Mutating a minibinder against oligoribonuclease

The target is oligoribonuclease: MSKFKSNLVWIDLEMTGLNDDNVIIEIATLITDSKLEILEEGPSIAIHRTTEEMSTMEEWSLKHHTESGLLKRVHESNISLPDAEKLTIQFLSKWVNTGEAPLCGNSVHIDRRFLRKEMPLLEQFLHYHIIDVSSVKQLARRWYPNQKEPQKKREHLALADIRESVEELRWYRDNIFQKATEKNDEDSIS

The starting minibinder is: RRVFLESDRRDPAEVFAEARRLAAEFARRNLSFILMFYADLDGRDPFVSFLFNARRNELRMYPSRQ

Modelled complex:
């Protein structure tokens, strides 16, 4: 059984846009350990919204979510926002205790803003710290401008986007961070 | 303010005709809309959306991938 305190919660949200009147339409989650090994992929939940809430849809979001199939899943969904929150917390509770795990992903300050407004129980379930892969990317660009960045696969599913975020952080760990002493222990075992 | 509309028409000719009729009506009202359809294209069942922008008098279509 993996240690609960060191496990990481990875979340990706899809929204009708990024403004204050925009709303969440999908949540996907997964759990890794501290070494970025995936322990379990969580549910990918399209969330039912009223026509008034959907009217906030921005053009970029409409194009992307129609092309990816998300908008069809939202149209067909019977899962309410509170039920999506409950299902997500139920999944996370298998691997982490309340208040223990940081929120991980790319640009997760945006996701956290939407969680605070629309999924406050989930927002409070997470530790207040974040691990933002976009911040690591910004530092890598400034400190290692000649280093090639990891290639991105262009997936159309939110769960695939989270997997890409985990892979991106692994790339930075393996290629720009100083190696940990654990590797020396592994080599020295007789 | 944009109005969100849904339809379950499935014939491609009817889908595009409905979107154009709505665009003409909404242009006169200076209102924008989003309209969602299922469209039956070659035995596939793709989901499509339309965006009408009244300020630009522009109607765009976004097909889903199957």
């Amino acid at each position: 059984m993996s240690k609960f305190k060191s496990n990481l919660v990875w979340i990706d949200l899809e929204m009708t846009g990024l403004n204050d009147d925009n709303v969440i339409i999908e949540i996907a989650t997964l759990i890794t350990d501290s070494k970025l090994e995936i322990l379990e992929e969580g549910p990918s939940i399209a969330i039912h919204r009223t026509t008034e809430e959907m009217s906030t849809m921005e053009e970029w979001s409409l194009k992307h979510h129609t092309e990816s199939g998300l908008l069809k899943r939202v149209h067909e969904s019977n899962i309410s926002l509170p039920d999506a929150e409950k299902l997500t917390i139920q999944f996370l509770s298998k691997w982490v205790n309340t208040g223990e795990a940081p929120l991980c992903g790319n640009s997760v300050h945006i996701d956290r803003r939407f969680l605070r407004k629309e999924m406050p129980l989930l927002e409070q379930f997470l530790h207040y710290h974040i691990i933002d892969v976009s911040s690591v990317k910004q530092l890598a660009r400034r400190w290692y401008p000649n280093q090639k960045e990891p290639q991105k696969k262009r997936e159309h599913l939110a769960l695939a986007d989270i997997r890409e975020s985990v892979e991106e952080l692994r790339w930075y760990r393996d290629n720009i961070f100083q190696k940990a002493t654990e590797k020396n222990d592994e080599d020295s075992i007789s | 303010r944009r109005v969100f509309l849904e339809s379950d028409r499935r014939d491609p000719a009817e889908v595009f005709a409905e979107a154009r009729r709505l665009a003409a009506e909404f242009a006169r009202r200076n209102l924008s809309f989003i309209l969602m359809f299922y469209a039956d294209l070659d035995g596939r069942d793709p989901f499509v959306s339309f965006l009408f922008n009244a300020r630009r008098n522009e109607l765009r279509m976004y097909p889903s991938r199957q």

All structures and binding effects here are model predictions, and experiments might show something different.

The first candidate carries F4Y+Y62R, and predicted binding falls sharply. In the starting design, binder F4 lies against target T51, M54 and S55, while binder Y62 hydrogen-bonds to target E59 and rests on L62, K63 and T66. The mutant cannot be placed reliably on the target. Arginine could in principle pair with E59, but it gives up a broad ring and brings positive charge near K63. Either mutation could be responsible, and the starting design remains the running best.

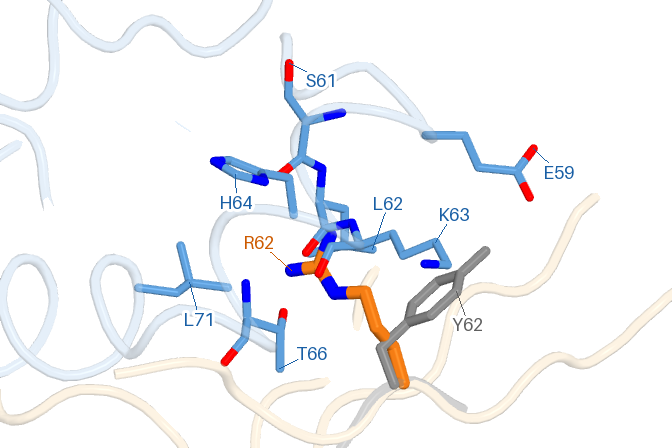
Y62R is overlaid on the earlier pose near target E59, L62, K63 and T66, with the old side chain gray, the new one orange and target residues blue. In every panel, a dashed line is a polar contact in that particular model; the text goes by what most predictions agree on, which may be fewer bonds.

If V48I+S49M is made, binding is likely to be much poorer. Binder V48 only grazes target T66, but S49, beside it on the third strand, hydrogen-bonds to T66 and touches L62. No dependable complex emerges for the mutant. Methionine lacks the serine hydroxyl and needs more room, which makes it the likelier culprit, though it is not tested alone.

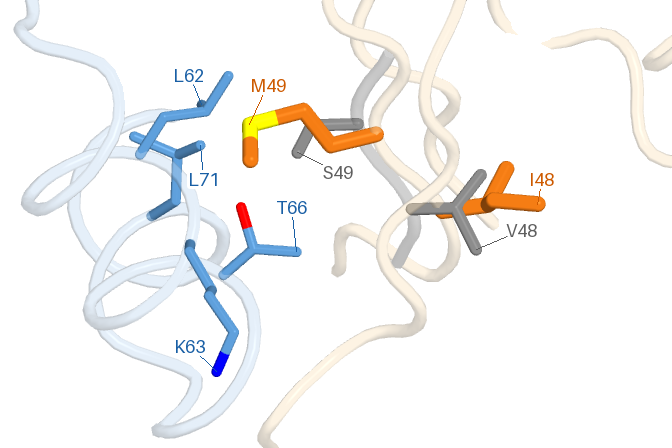
S49M and V48I are overlaid on the earlier pose beside target L62, K63, T66 and L71.

Applied to the running best, F4N+Y38D is predicted to disfavor binding. The pair replaces the binder rings that cover target M54 and H75, respectively, with short polar side chains. The resulting placement is uncertain, but lost nonpolar contact at both ends of the site is a reasonable explanation.

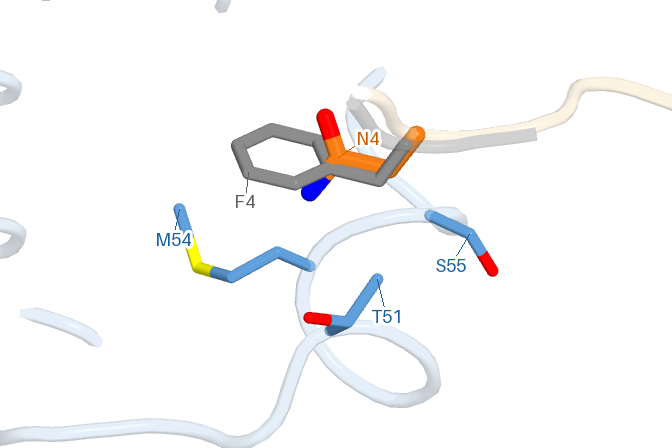
F4N is shown with target T51, M54 and S55.

As far as predicted binding goes, I34M+Y62F is highly detrimental. Binder I34 sits on the second strand against target M57 and L62, and methionine trades its branched shape for a longer, more flexible one. Phenylalanine keeps the ring of binder Y62 but lacks the hydroxyl to bond with target E59. Either loss could matter, and the mutant has no trustworthy pose to help distinguish them.

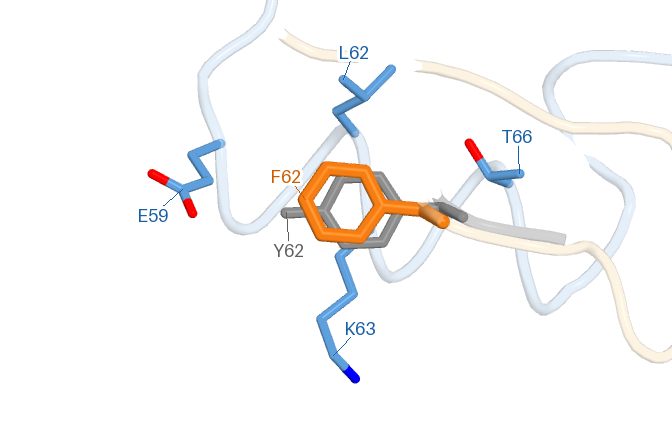
Y62F is shown with target E59, L62, K63 and T66.

Bearing L31R, the binder is expected to bind far less strongly. L31 lies in a binder loop and makes no lasting contact with the target, yet the mutant no longer settles into a definite complex. The contacts do not explain this, although an effect on the binder's own fold is possible.

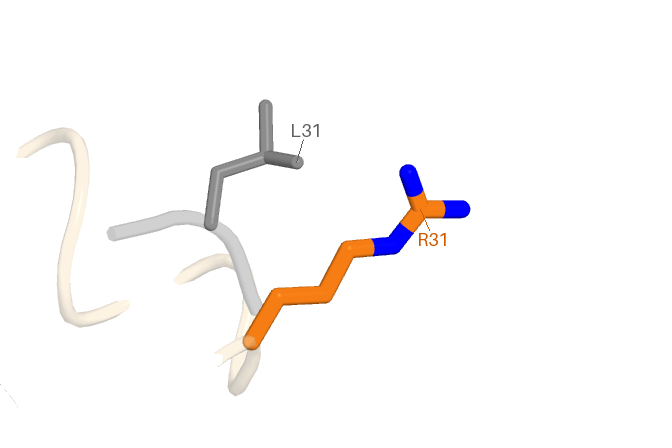
L31R is overlaid on the earlier pose, with no target residue close enough to draw.

When E6N+Y38K+R65G is introduced, modelled binding is greatly weakened, and the binder's position becomes unclear. Binder E6 and Y38 both touch target H75 beforehand, and binder R65 forms a backbone-to-backbone hydrogen bond with target E67. Lysine at 38 might be repelled by the nearby target K72. Glycine can still make a backbone bond, but may leave the tail too mobile to hold it.

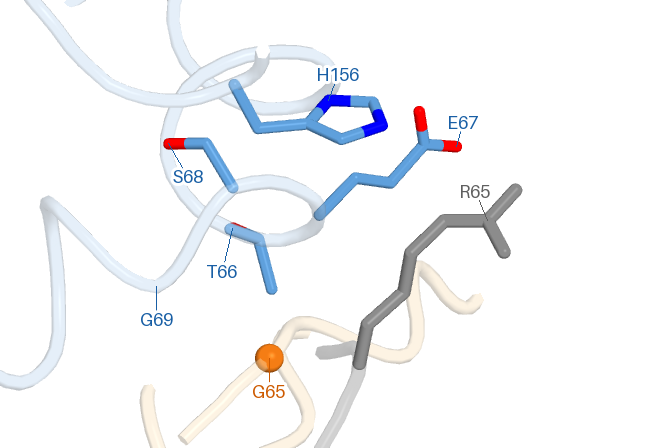
R65G is overlaid on the earlier pose near target T66, E67, S68 and G69.

With Y38F+A54P, predicted binding moves upward. Binder Y38 touches target H75, whereas F38 lies against both H75 and K72, whose long carbon chain can suit a nonpolar ring. Binder F47 also gains contact with target G69. Position 54 stays clear of the target, though proline may stiffen its loop. The credit cannot be divided, and both mutations enter the running best.

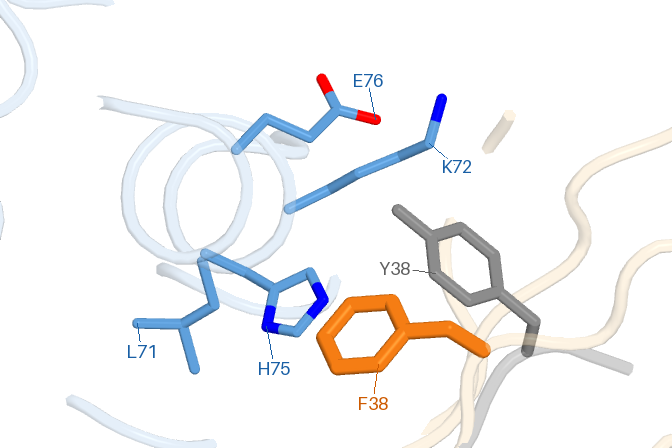
Y38F is shown with target L71, K72, H75 and E76.

If F4Y is made alone, binding is likely to be far poorer, and no clear pose survives. The only addition is a hydroxyl on the binder ring that meets target T51, M54 and S55. This suggests that the spot accommodates a polar tip badly. It also means that F4Y could have accounted for the first candidate's loss without any help from Y62R.

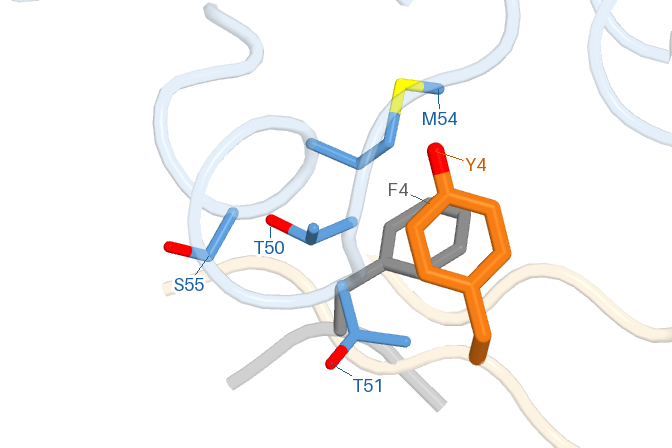
F4Y is overlaid on the earlier pose beside target T50, T51, M54 and S55.

Applied to the running best, F4K+F38W strongly disfavors binding in the prediction. Lysine puts a flexible, charged chain where binder F4 covers target M54, and tryptophan enlarges the ring that meets target K72 and H75. The new contacts cannot be read with confidence. Given the sensitivity of position 4, this says little about tryptophan at 38.

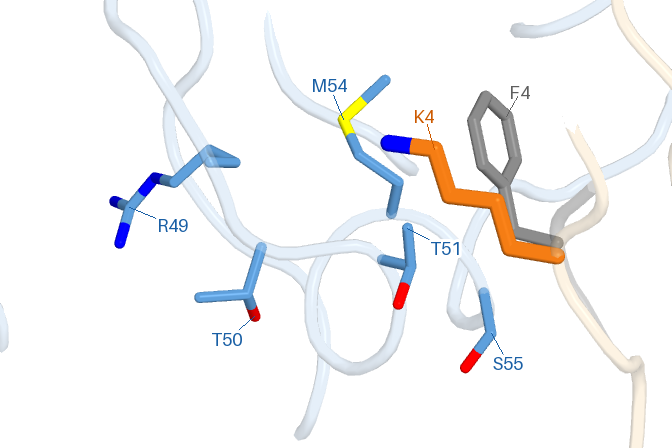
F4K is overlaid on the earlier pose near target R49, T51, M54 and S55.

For computed binding, E6P+M36K+F47Y is very detrimental and leaves the complex ill defined. In the running best, binder E6 hydrogen-bonds to target H75, M36 touches L71, and F47 meets T66, G69 and K72. Proline removes the E6 side-chain bond and fits poorly in a strand, while lysine brings charge against a leucine. Both seem more disruptive than a hydroxyl at 47, but none is isolated.

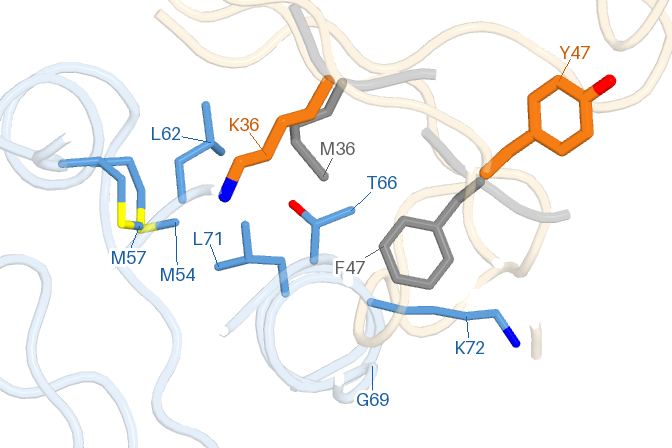
F47Y and M36K are overlaid on the earlier pose near target L62, T66, G69, L71 and K72.

Bearing Y62E, the binder is predicted to bind much less strongly, with no reliable placement. Glutamate removes the ring lying on target L62, K63 and T66, and offers negative charge to target E59 in place of a hydrogen-bond donor. Together with the arginine and phenylalanine candidates, this fits a need for both ring and hydroxyl, although only glutamate is tested alone.

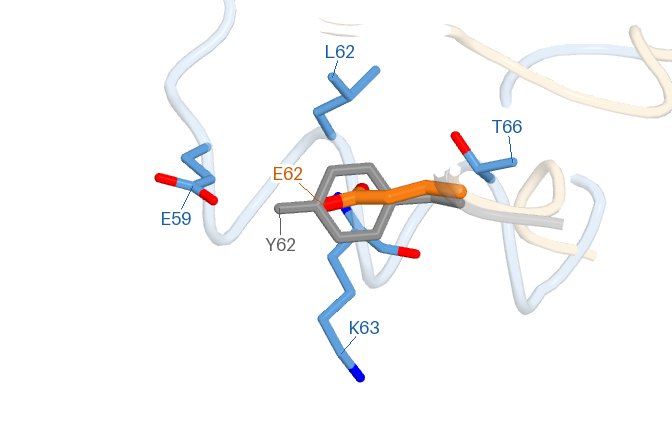
Y62E is overlaid on the earlier pose beside target E59, L62, K63 and T66.

When P63V is introduced, predicted binding is greatly improved. Binder position 63, on the fourth strand, only brushes target T66 and E67 before and after, so direct contacts do not explain the gain. Valine favors strands and restores the backbone NH that proline lacks, which may steady the segment carrying binder Y62 and R65. P63V joins the running best.

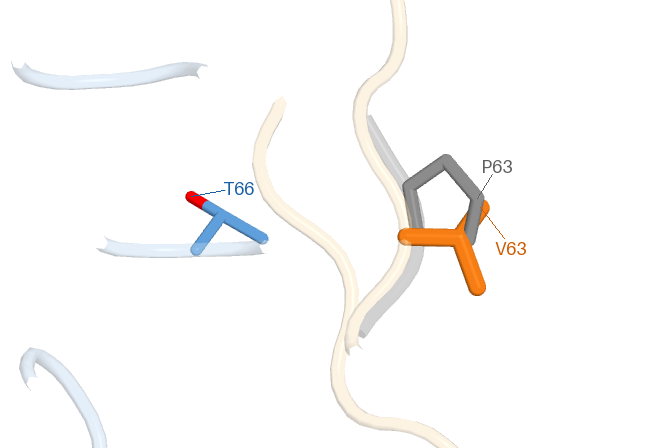
P63V is shown with target T66.

With R2K+F38V+F47Y, predicted binding stays about level. Binder K2 keeps the hydrogen bond that R2 makes to the backbone of target M57. V38 loses the hold of F38 on target K72 and H75, while Y47 retains L71 and K72 and also reaches H75. That gain may offset the loss, or both may be minor. The running best is unchanged.

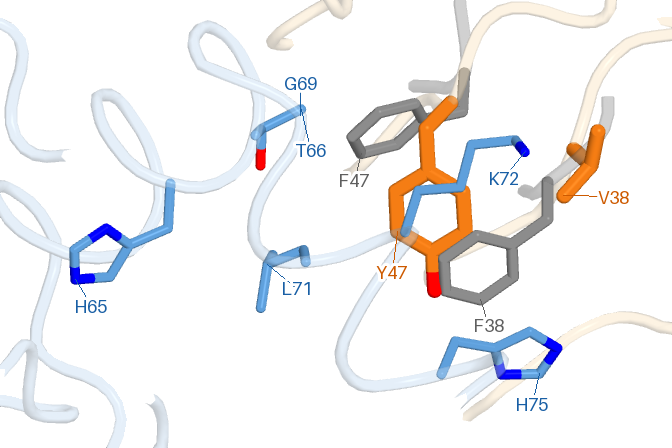
F47Y and F38V are shown with target T66, G69, L71, K72 and H75.

If F4Y+I34V+M36L is made, binding is likely to be much poorer. Here the contacts can be followed. Binder Y4 keeps target T51, M54 and S55 and adds M57, but the shorter V34 loses M57 and retains only L62. L36 merely skims target L62 and L71, where M36 rested on L71. Looser hydrophobic packing may contribute, though F4Y is already costly alone, and its extra contact is no guarantee of a better fit.

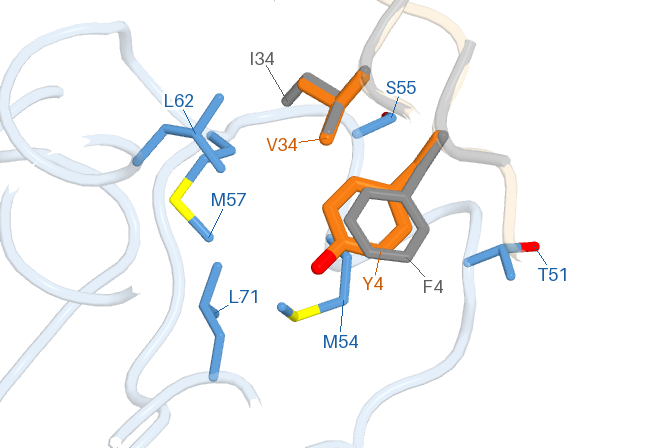
F4Y and I34V are shown with target T51, M54, S55, M57 and L62.

Applied to the running best, R2Y+S64H is expected to disfavor binding heavily. Binder R2 hydrogen-bonds to the backbone of target M57, and S64 makes only glancing contact with target T66 and E67. The mutant's pose is unresolved. Tyrosine may be unable to reproduce a bond that flexible arginine and lysine both make, or histidine may crowd the binder's tail.

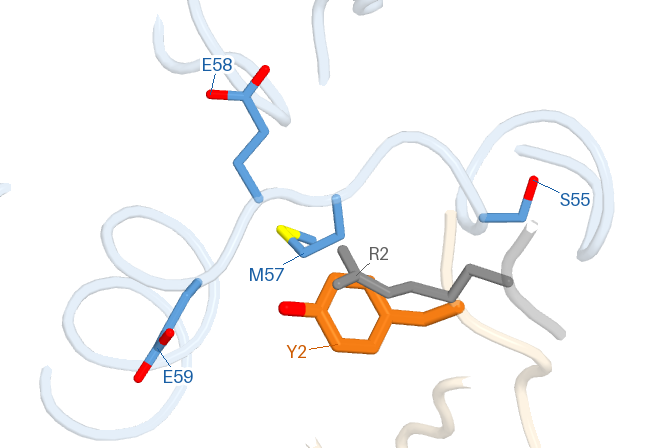
R2Y is shown with target S55, M57, E58 and E59.

As far as predicted binding goes, M36I+F37S+F38Y is beneficial. Binder position 36 shifts its contact from target L71 to H75, and position 37 remains out of contact. The restored Y38 keeps target K72 and H75, and now also touches E76 and hydrogen-bonds to it. Elsewhere, binder D45 gains a salt bridge with target K72, and binder Q66 settles against target S68 and bonds to its backbone. Since exchanges in both directions at 38 accompany gains, the better ring may depend on its surroundings, or the companion mutations may be responsible. All three mutations are kept.

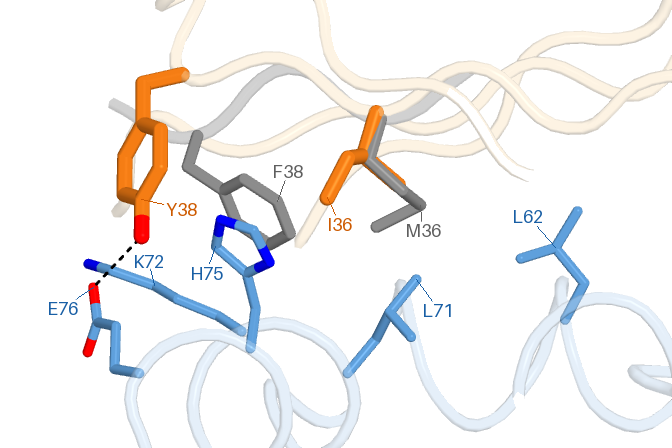
F38Y and M36I are shown with target L71, K72, H75 and E76.

This candidate is the best overall, and is predicted to bind far better than the starting design, with a confidently modelled interface. Its net mutations are M36I+F37S+A54P+P63V.

The final sequence is: RRVFLESDRRDPAEVFAEARRLAAEFARRNLSFILISYADLDGRDPFVSFLFNPRRNELRMYVSRQ

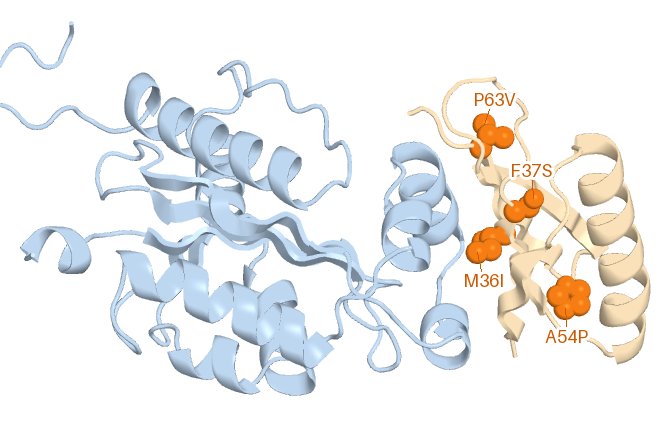
The final complex shows the target in pale blue and the binder in pale orange, with side chains that differ from the start as orange spheres.

For this largely helical patch of oligoribonuclease, the predictions favor a sheet that presents well-fitted nonpolar side chains among polar partners. The clearest preferences are binder F4 against target T51, M54 and S55, and binder Y62, with its ring on target L62, K63 and T66 and its hydroxyl at E59. Mixed mutations give weaker support for isoleucine at binder 34 against target M57 and L62, a hydrophobic residue at 36, and a small hydroxyl-bearing residue at 49 for target T66. Rings at binder 38 and 47 suit the surface around target K72 and H75, with more latitude. Arginine or lysine at binder 2 reaches the target M57 backbone, and the final model adds bonds from binder E6, D45, R60 and R65 to target H75, K72, E59 and E67, respectively.

The predictions argue against polar or charged replacements at binder 4, even tyrosine, and against an acid at 62. Positions with little or no target contact matter too, since the models disfavor arginine in place of L31 and strongly prefer valine to proline at 63.